Interviewer: Our target is an HNH endonuclease: MAYFIKNLQEGSRPAPIGYSSWIDYWERKTGRNAPKCHKTGCYEFATDGAHVQLEYGWDEWYIVPLCHKCNMQRGQSFVVEGPLVPVNPNNSIRW

The starting design is a nanobody: QVQLQESGGGLVQAGGSLRLSCKASGIIFRNHDFTWYRQAPGKERELVALINVGSSTFTVDSVKGRFTISRDNVQNTVYLEMNNLKPEDTAVYYCNAVDVRTLEDYWGQGTQVTVSS

Computed backbone of the complex, before any changes:
Amino acid sequence: MAYFIKNLQEGSRPAPIGYSSWIDYWERKTGRNAPKCHKTGCYEFATDGAHVQLEYGWDEWYIVPLCHKCNMQRGQSFVVEGPLVPVNPNNSIRW
Amino acid sequence: QVQLQESGGGLVQAGGSLRLSCKASGIIFRNHDFTWYRQAPGKERELVALINVGSSTFTVDSVKGRFTISRDNVQNTVYLEMNNLKPEDTAVYYCNAVDVRTLEDYWGQGTQVTVSS
């Protein structure tokens, strides 16, 4: 599914213990590989486990794989393909 | 009970125009992002256009300049204006609503668009 997100720069937060990166976290939670950036229309390699929120949504944070260039579009809103993996493990993955 | 009802599909000649409607009930309309997807026979469902709560829009490159998504928060309706239709636009078009707070989503039943050459 596609989601309109806002790319807010969250401060550096290490991935949870047992994960080597936020991309590793995303891949293990979804059971999927993240070879490319999830921004719609981008075909670059995914390098960043970006922290995002839905535009006009609540303060819930999600992880989505992005290339570095797309992740540097800070304070911008754009469309990504799911899944969105919640940072809070009590919340559901949004596929 | 949430319902999304698509309408406005049909048979049209290439180069023609159609306007799809998605009427929503049972939701707080202004809290939802709306997306048009389409699915052609033997293909996976694909994104066409999205409009968010703030009325910002996204349209995929294959239909950019030809299709326009819009919303009417008074009539609780989302539109897809389709111009310069091509045979490759032939598909069932689906409306999807996402509550931006909960991420719950809802689907319409779809409306057939058939573009003849």
């Amino acid at each position: 599914m596609a989601y309109f997100i806002k790319n807010l720069q969250e401060g550096s937060r290490p991935a949870p213990i047992g994960y080597s990166s936020w991309i590793d976290y995303w891949e293990r939670k979804t059971g999927r590989n993240a070879p490319k950036c999830h921004k719609t229309g981008c075909y670059e390699f995914a390098t960043d486990g970006a922290h995002v929120q839905l535009e006009y949504g609540w303060d819930e944070w999600y992880i989505v794989p992005l290339c570095h260039k797309c992740n540097m579009q800070r304070g911008q809103s754009f469309v990504v393909e799911g899944p969105l993996v919640p940072v809070n493990p009590n919340n559901s993955i949004r596929w | 009970q949430v319902q999304l009802q698509e309408s406005g599909g049909g048979l049209v000649q290439a180069g023609g125009s159609l306007r799809l409607s998605c009427k929503a009930s049972g939701i707080i309309f202004r809290n939802h992002d709306f997306t048009w997807y389409r699915q052609a026979p033997g293909k996976e469902r694909e994104l066409v256009a999205l409009i968010n709560v703030g009325s910002s829009t996204f349209t995929v490159d294959s239909v950019k300049g030809r299709f326009t998504i819009s919303r009417d928060n008074v009539q609780n309706t989302v539109y897809l204006e389709m111009n310069n239709l091509k045979p490759e636009d032939t598909a069932v078009y689906y409306c999807n609503a996402v509550d931006v707070r909960t991420l719950e989503d809802y689907w319409g039943q779809g409306t057939q668009v058939t573009v003849s050459s």

How does it sit on the target?

Designer: The structures and binding effects here are all computed, and would need experiments to confirm. Numbering runs sequentially along each chain, not by an antibody scheme.

The binder's CDR2 region lies against target Ala2, Tyr3, Phe4, Glu55 and Tyr56, and reaches Thr40 and Val79. Its CDR3 loop meets target Met1, the stretch from Leu54 to Trp58, Tyr62 and Arg94. From the framework, Tyr37, Leu47 and Trp107 contact the target's first two residues.

Interviewer: Does Gly54Phe, in CDR2, reduce the binder's affinity for the target?

Designer: Yes, it sharply reduces predicted affinity. The glycine only grazes target Tyr56, and with phenylalanine the binder has no reliable placement. The loop may lack room for a ring, or need glycine's backbone freedom.

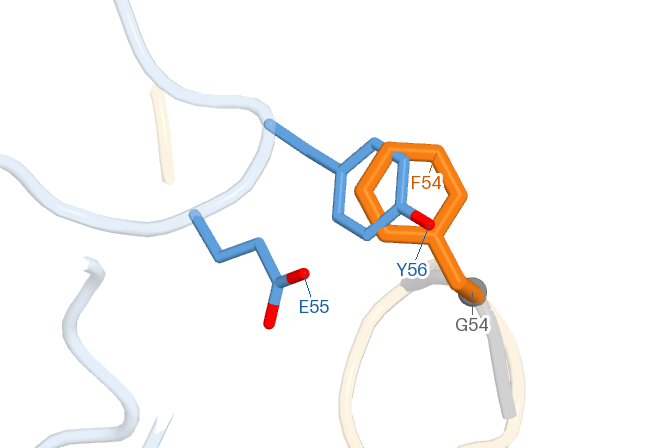
Gly54Phe is overlaid on the earlier pose near target Glu55 and Tyr56, with the old residue gray, the new orange and target residues blue. The close-ups each come from a single predicted structure, whose polar contacts are dashed; a bond that most other predictions lack is treated as absent in the text.

Interviewer: How does a design with Asn96Tyr, Thr102Leu and Asp105Leu stack up against the start?

Designer: Far behind it in predicted binding. In the original CDR3, Asn96 brushes target Met1, Asp105 rests against it, and the Thr102 backbone hydrogen-bonds to target Arg94. The new pose is uncertain, and no single substitution can take the blame.

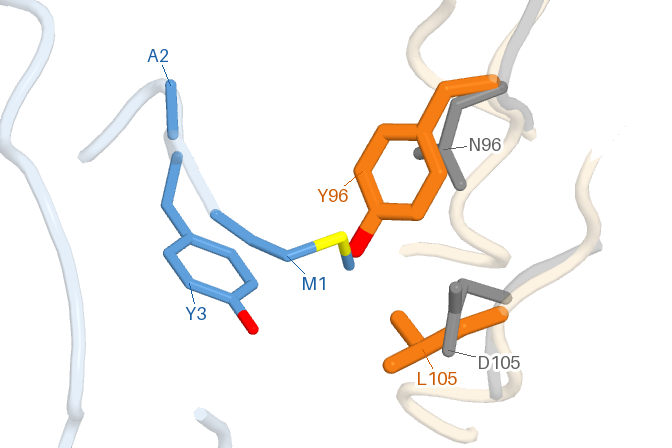
Asp105Leu and Asn96Tyr are overlaid on the earlier pose beside target Met1, Ala2 and Tyr3.

Interviewer: Might Leu50Arg, Asn52Ser and Glu104Asn together be expected to bind more poorly?

Designer: Yes, much poorer binding is expected, with no convincing complex. Binder Leu50 covers target Ala2, Tyr3 and Phe4, Asn52 hydrogen-bonds to target Glu55, and Glu104 skims target Arg94. Putting a charge on that largely nonpolar strand could be costly, as could shortening the hydrogen-bonding side chain.

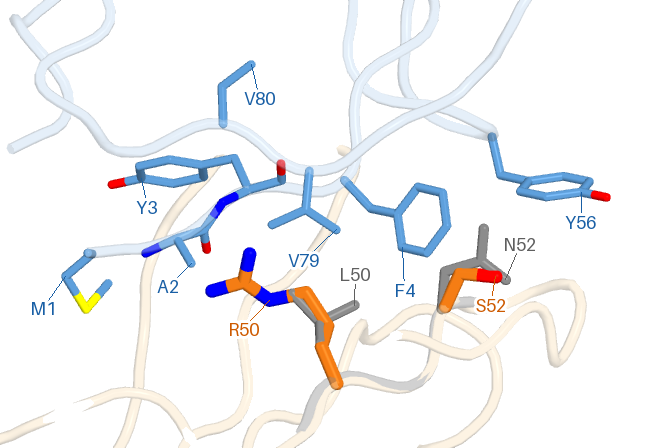
Leu50Arg and Asn52Ser are overlaid on the earlier pose near target Ala2, Tyr3, Phe4 and Tyr56.

Interviewer: Where does Val98Ile stand relative to the start?

Designer: Ahead in predicted binding, so it becomes the current lead. This CDR3 valine has no consistent target contact, whereas isoleucine reaches target Tyr3. One extra carbon probably closes a gap to the ring while preserving the branched, hydrophobic character.

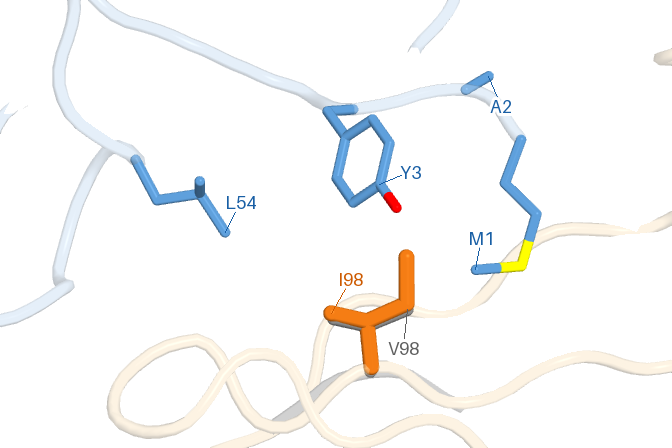
Val98Ile is shown with target Met1, Ala2, Tyr3 and Leu54.

Interviewer: Does adding Asp105Tyr to that lead cost us anything in binding?

Designer: Yes, much of the predicted binding is lost. The aspartate lies against target Met1. An aromatic ring can suit methionine, but this design finds no dependable pose, so the contacts leave the loss unexplained.

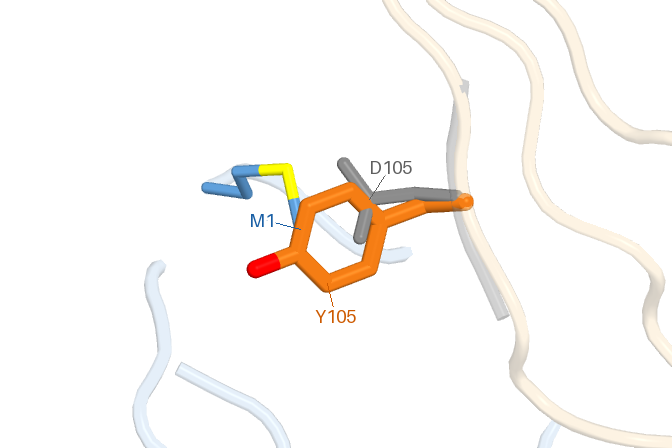
Asp105Tyr is overlaid on the earlier pose beside target Met1.

Interviewer: Is binding enhanced by Leu50Ile, Val100His and Leu103Trp?

Designer: No, it is predicted to be greatly diminished. In the current lead, Leu50 touches target Ala2 and Phe4, Val100 meets target Leu54, Tyr56 and Gly57, and Leu103 nestles among target Tyr3, Leu54, Tyr62 and Arg94. Two new rings may crowd CDR3, though the placement is too doubtful to tell.

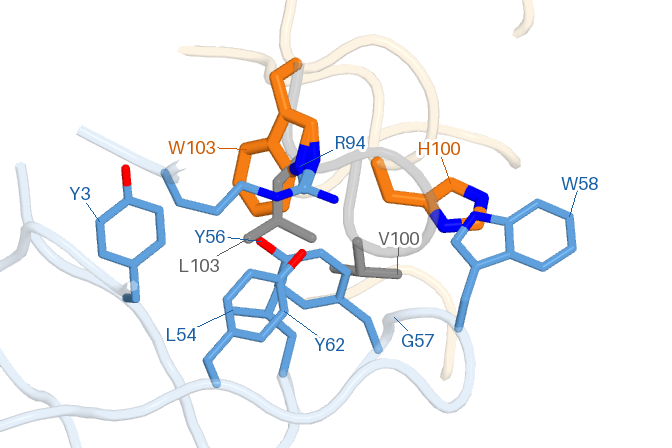
Leu103Trp and Val100His are shown with target Tyr3, Leu54, Tyr56, Tyr62 and Arg94.

Interviewer: Does Gly54Asn reduce affinity?

Designer: Yes, modelled affinity falls. Unlike glycine, the asparagine lies against target Tyr56 and hydrogen-bonds to it, but binder Asn52 loses its contact with that ring. A new hydrogen bond need not be a net gain. Since phenylalanine also loses here, I infer that glycine's small size or flexibility matters.

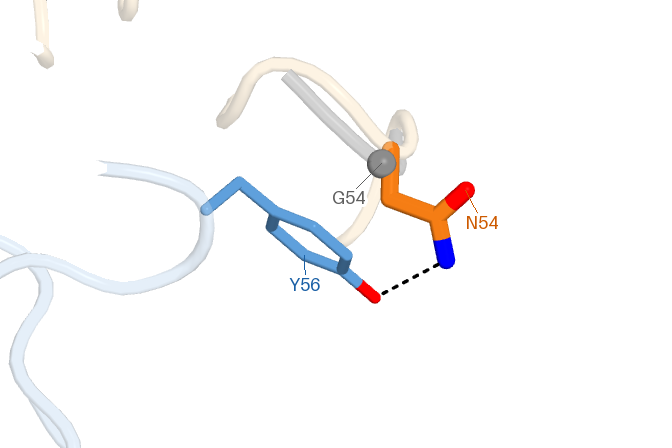
Gly54Asn is shown beside target Tyr56.

Interviewer: How does Phe58Glu stack up against the current lead?

Designer: Far behind it, by prediction. The binder's phenylalanine covers target Thr40 and Val79, and with glutamate no clear binding arrangement emerges. Those side chains offer methyl groups, which probably suit a ring much better than a charge that must shed water.

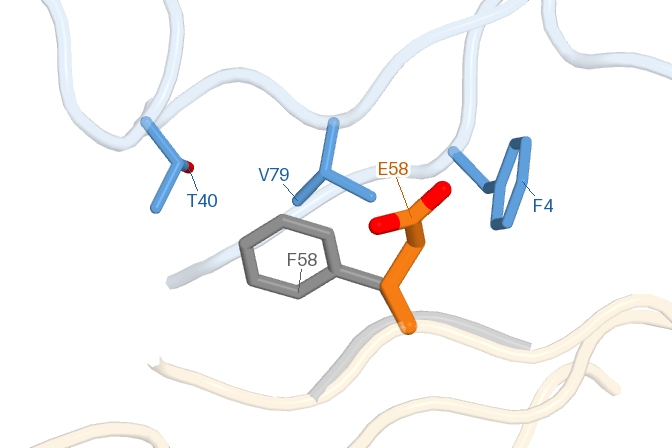
Phe58Glu is overlaid on the earlier pose near target Phe4, Thr40 and Val79.

Interviewer: Might the Asp105Val design be expected to bind more poorly?

Designer: Yes, far poorer binding is expected. Valine replaces the aspartate beside target Met1, and the binder can no longer be placed with confidence. Simply making this position hydrophobic is apparently not enough.

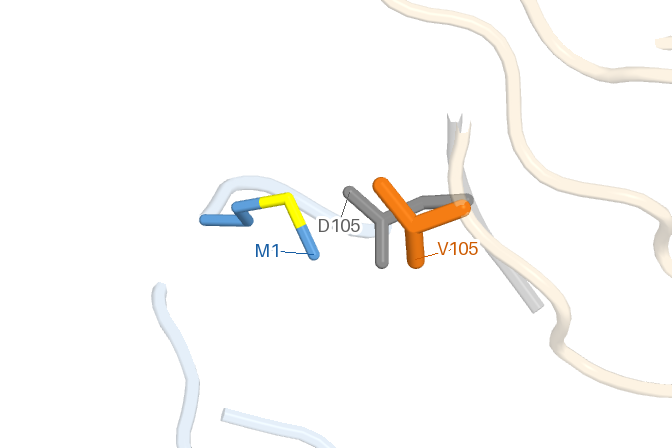
Asp105Val is overlaid on the earlier pose next to target Met1.

Interviewer: Where does a design with Asn52Ile, Ser56Met and Thr57Val stand?

Designer: Far behind the current lead in computed binding, without a trustworthy pose. All three original residues touch target Phe4, Thr57 only faintly. Isoleucine's side chain cannot reproduce the hydrogen bond from binder Asn52 to target Glu55, which is one possible cause.

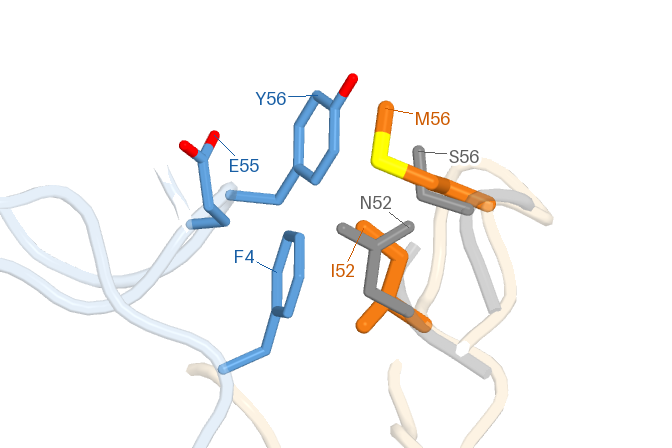
Asn52Ile and Ser56Met are shown with target Phe4, Glu55 and Tyr56.

Interviewer: Do Asp33Ile, Gly54Thr and Ile98Lys cost us anything?

Designer: Yes, a large loss of binding is predicted, and the pose is unresolved. Asp33, in CDR1, only brushes target Phe4. The other substitutions remove the glycine near target Tyr56 and put a charge where isoleucine meets target Tyr3. Any of the three could contribute.

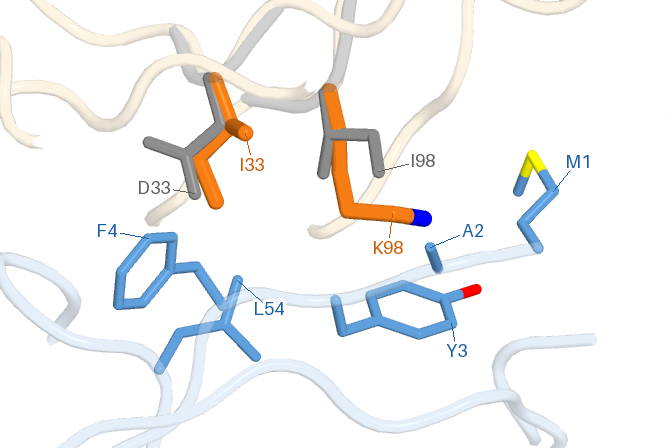
Ile98Lys and Asp33Ile are overlaid on the earlier pose near target Met1, Tyr3, Phe4 and Leu54.

Interviewer: Is binding enhanced by Asn52Val alone?

Designer: No, predicted binding is greatly diminished, with no settled placement. The binder's asparagine fits against target Phe4 and Tyr56 while hydrogen-bonding to Glu55. Valine is similar in size but branched and nonpolar, which suggests that the amide's shape and bonding matter. The designs carrying serine or isoleucine here are consistent with that.

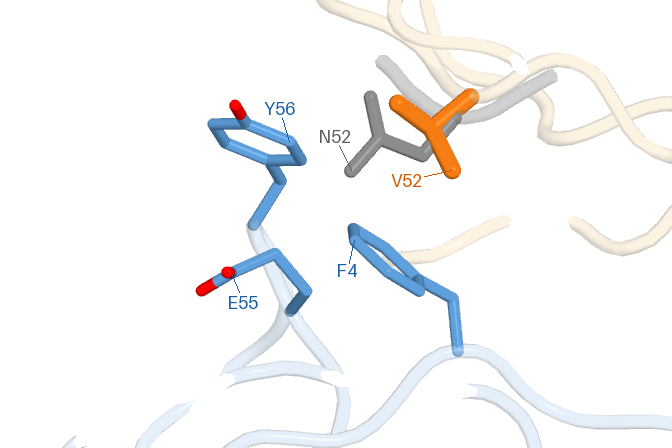
Asn52Val is shown with target Phe4, Glu55 and Tyr56.

Interviewer: Do Ser56Arg, Thr102Ala and Leu103Met reduce affinity?

Designer: No, they raise predicted affinity, and join Val98Ile in the current lead. Arg56 keeps serine's contact with target Phe4, adding a salt bridge to Glu55 and a hydrogen bond to Ser77. Ala102 retains the backbone hydrogen bond to target Arg94. Met103 also stays against Arg94, trading target Tyr3, Leu54 and Tyr62 for Ser92.

Nearby, binder Asp99 gains a backbone hydrogen bond to target Arg94. Binder Arg101 now bonds to the target's Tyr56 backbone and touches Gly57, while binder Val100 leaves target Leu54. The salt bridge is an attractive explanation, but the three substitutions cannot be credited separately.

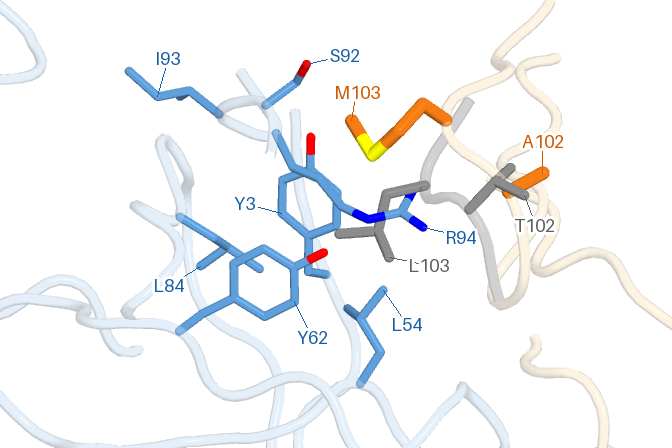
Leu103Met and Thr102Ala are shown with target Tyr3, Leu54, Tyr62, Ser92 and Arg94.

Interviewer: How does Asp105Tyr stack up when made on this lead?

Designer: Ahead in predicted binding, and it is carried forward. Tyrosine rests on target Met1 as aspartate does, perhaps offering a broader surface, and binder Val100 gains a backbone hydrogen bond to target Arg94. The same substitution fares badly on the earlier lead, so its effect depends on the three intervening changes. They may seat CDR3 in a way that accommodates the ring.

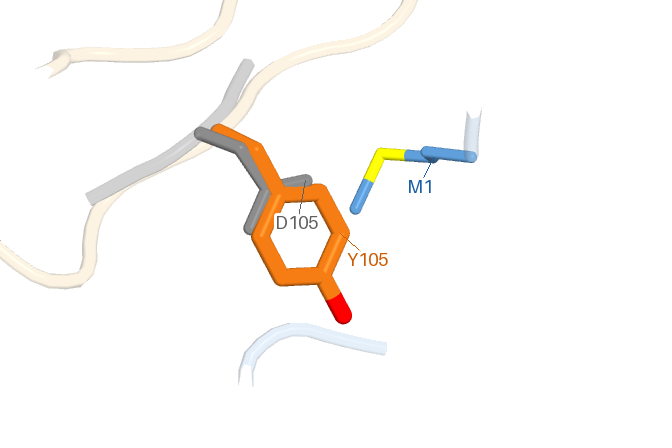
Asp105Tyr is shown beside target Met1.

Interviewer: Might adding Thr57Ile be expected to weaken binding?

Designer: No, predicted binding is similar, and the current lead keeps threonine. Either side chain hardly reaches target Phe4. Binder Arg56 loses its hydrogen bond to target Ser77, suggesting that this bond contributes little.

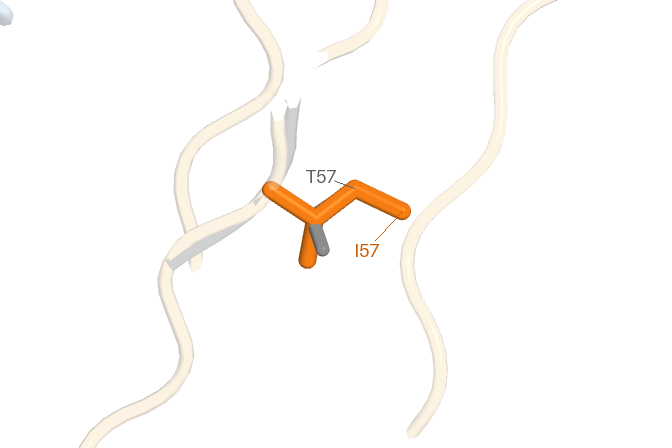
Thr57Ile is shown with no target residue close enough to draw.

Interviewer: Where does a design with Val100Leu, Ala102Val and Met103Gln stand?

Designer: Far behind the current lead in modelled binding. Leu100 keeps target Tyr56 and exchanges Gly57 for Leu54. Gln103 adds hydrogen bonds to target Tyr62 and the Ser92 backbone, and binder Leu50 and Phe58 pick up target Tyr3 and Phe4, respectively. However, positions 100 and 102 both lose their backbone hydrogen bonds to target Arg94, which may outweigh those gains.

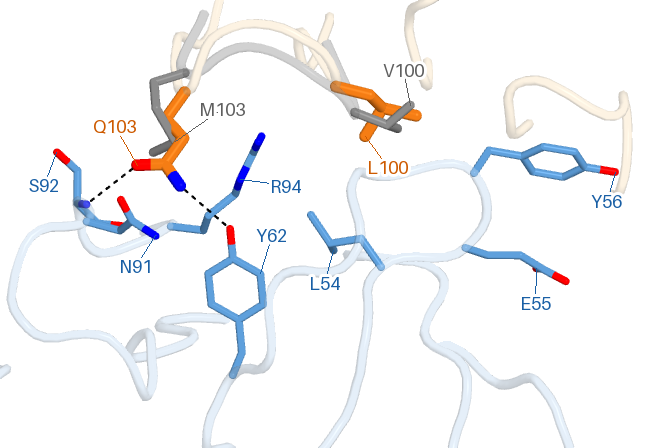
Val100Leu and Met103Gln are shown with target Leu54, Tyr56, Tyr62, Ser92 and Arg94.

Interviewer: Does Val100Ala alone cost us anything?

Designer: Yes, predicted binding drops steeply. Valine sits against target Tyr56 and Gly57, while alanine only skims them and Leu54. The backbone hydrogen bonds from binder positions 99 and 100 to target Arg94 disappear, although binder Phe58 gains contact with target Phe4. With the leucine design also behind, valine's particular shape may help position the loop's backbone.

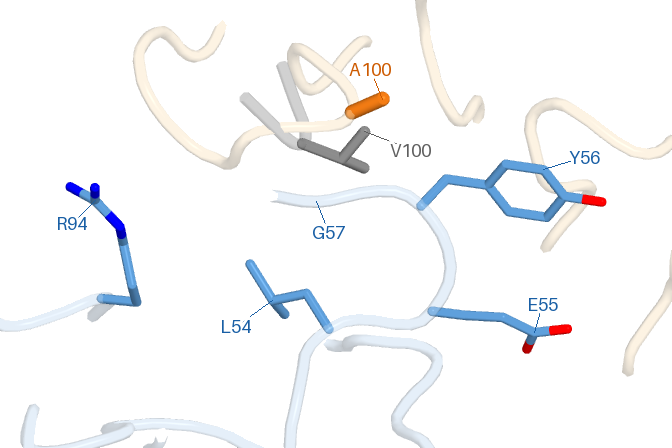
Val100Ala is shown with target Leu54, Tyr56, Gly57 and Arg94.

Interviewer: Which design is best overall?

Designer: The one combining Ser56Arg, Val98Ile, Thr102Ala, Leu103Met and Asp105Tyr. It is predicted to bind far better than the start, with a confidently modelled interface.

Its sequence is: QVQLQESGGGLVQAGGSLRLSCKASGIIFRNHDFTWYRQAPGKERELVALINVGSRTFTVDSVKGRFTISRDNVQNTVYLEMNNLKPEDTAVYYCNAIDVRAMEYYWGQGTQVTVSS

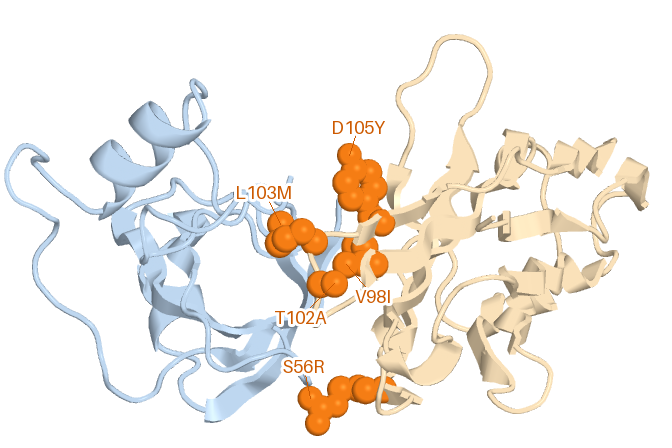
The final complex is shown with the target pale blue, the binder pale orange and side chains that differ from the start as orange spheres.

Interviewer: What does this target want from a binder?

Designer: The predictions favor hydrophobic cover for the target's first four residues, from binder Leu47, Leu50, Ile98 and Trp107, with Tyr37 hydrogen-bonding to the target's Ala2 backbone. Tyrosine at binder position 105 helps beside target Met1, but only in the design that also carries Arg56, Ala102 and Met103.

In CDR2, they favor glycine at 54, an aromatic ring at 58 over target Thr40 and Val79, and polar partners for target Glu55: asparagine at 52 and, as part of a combined change, arginine at 56. In CDR3, they favor valine at 100 and a backbone that can hydrogen-bond to target Arg94 through positions 99, 100 and 102.

They disfavor a nonpolar residue at 52, glutamate at 58, shrinking Val100 and, less certainly, positive charges at 50 or 98. New side-chain contacts appear to be a poor trade when they cost the backbone bonds to target Arg94.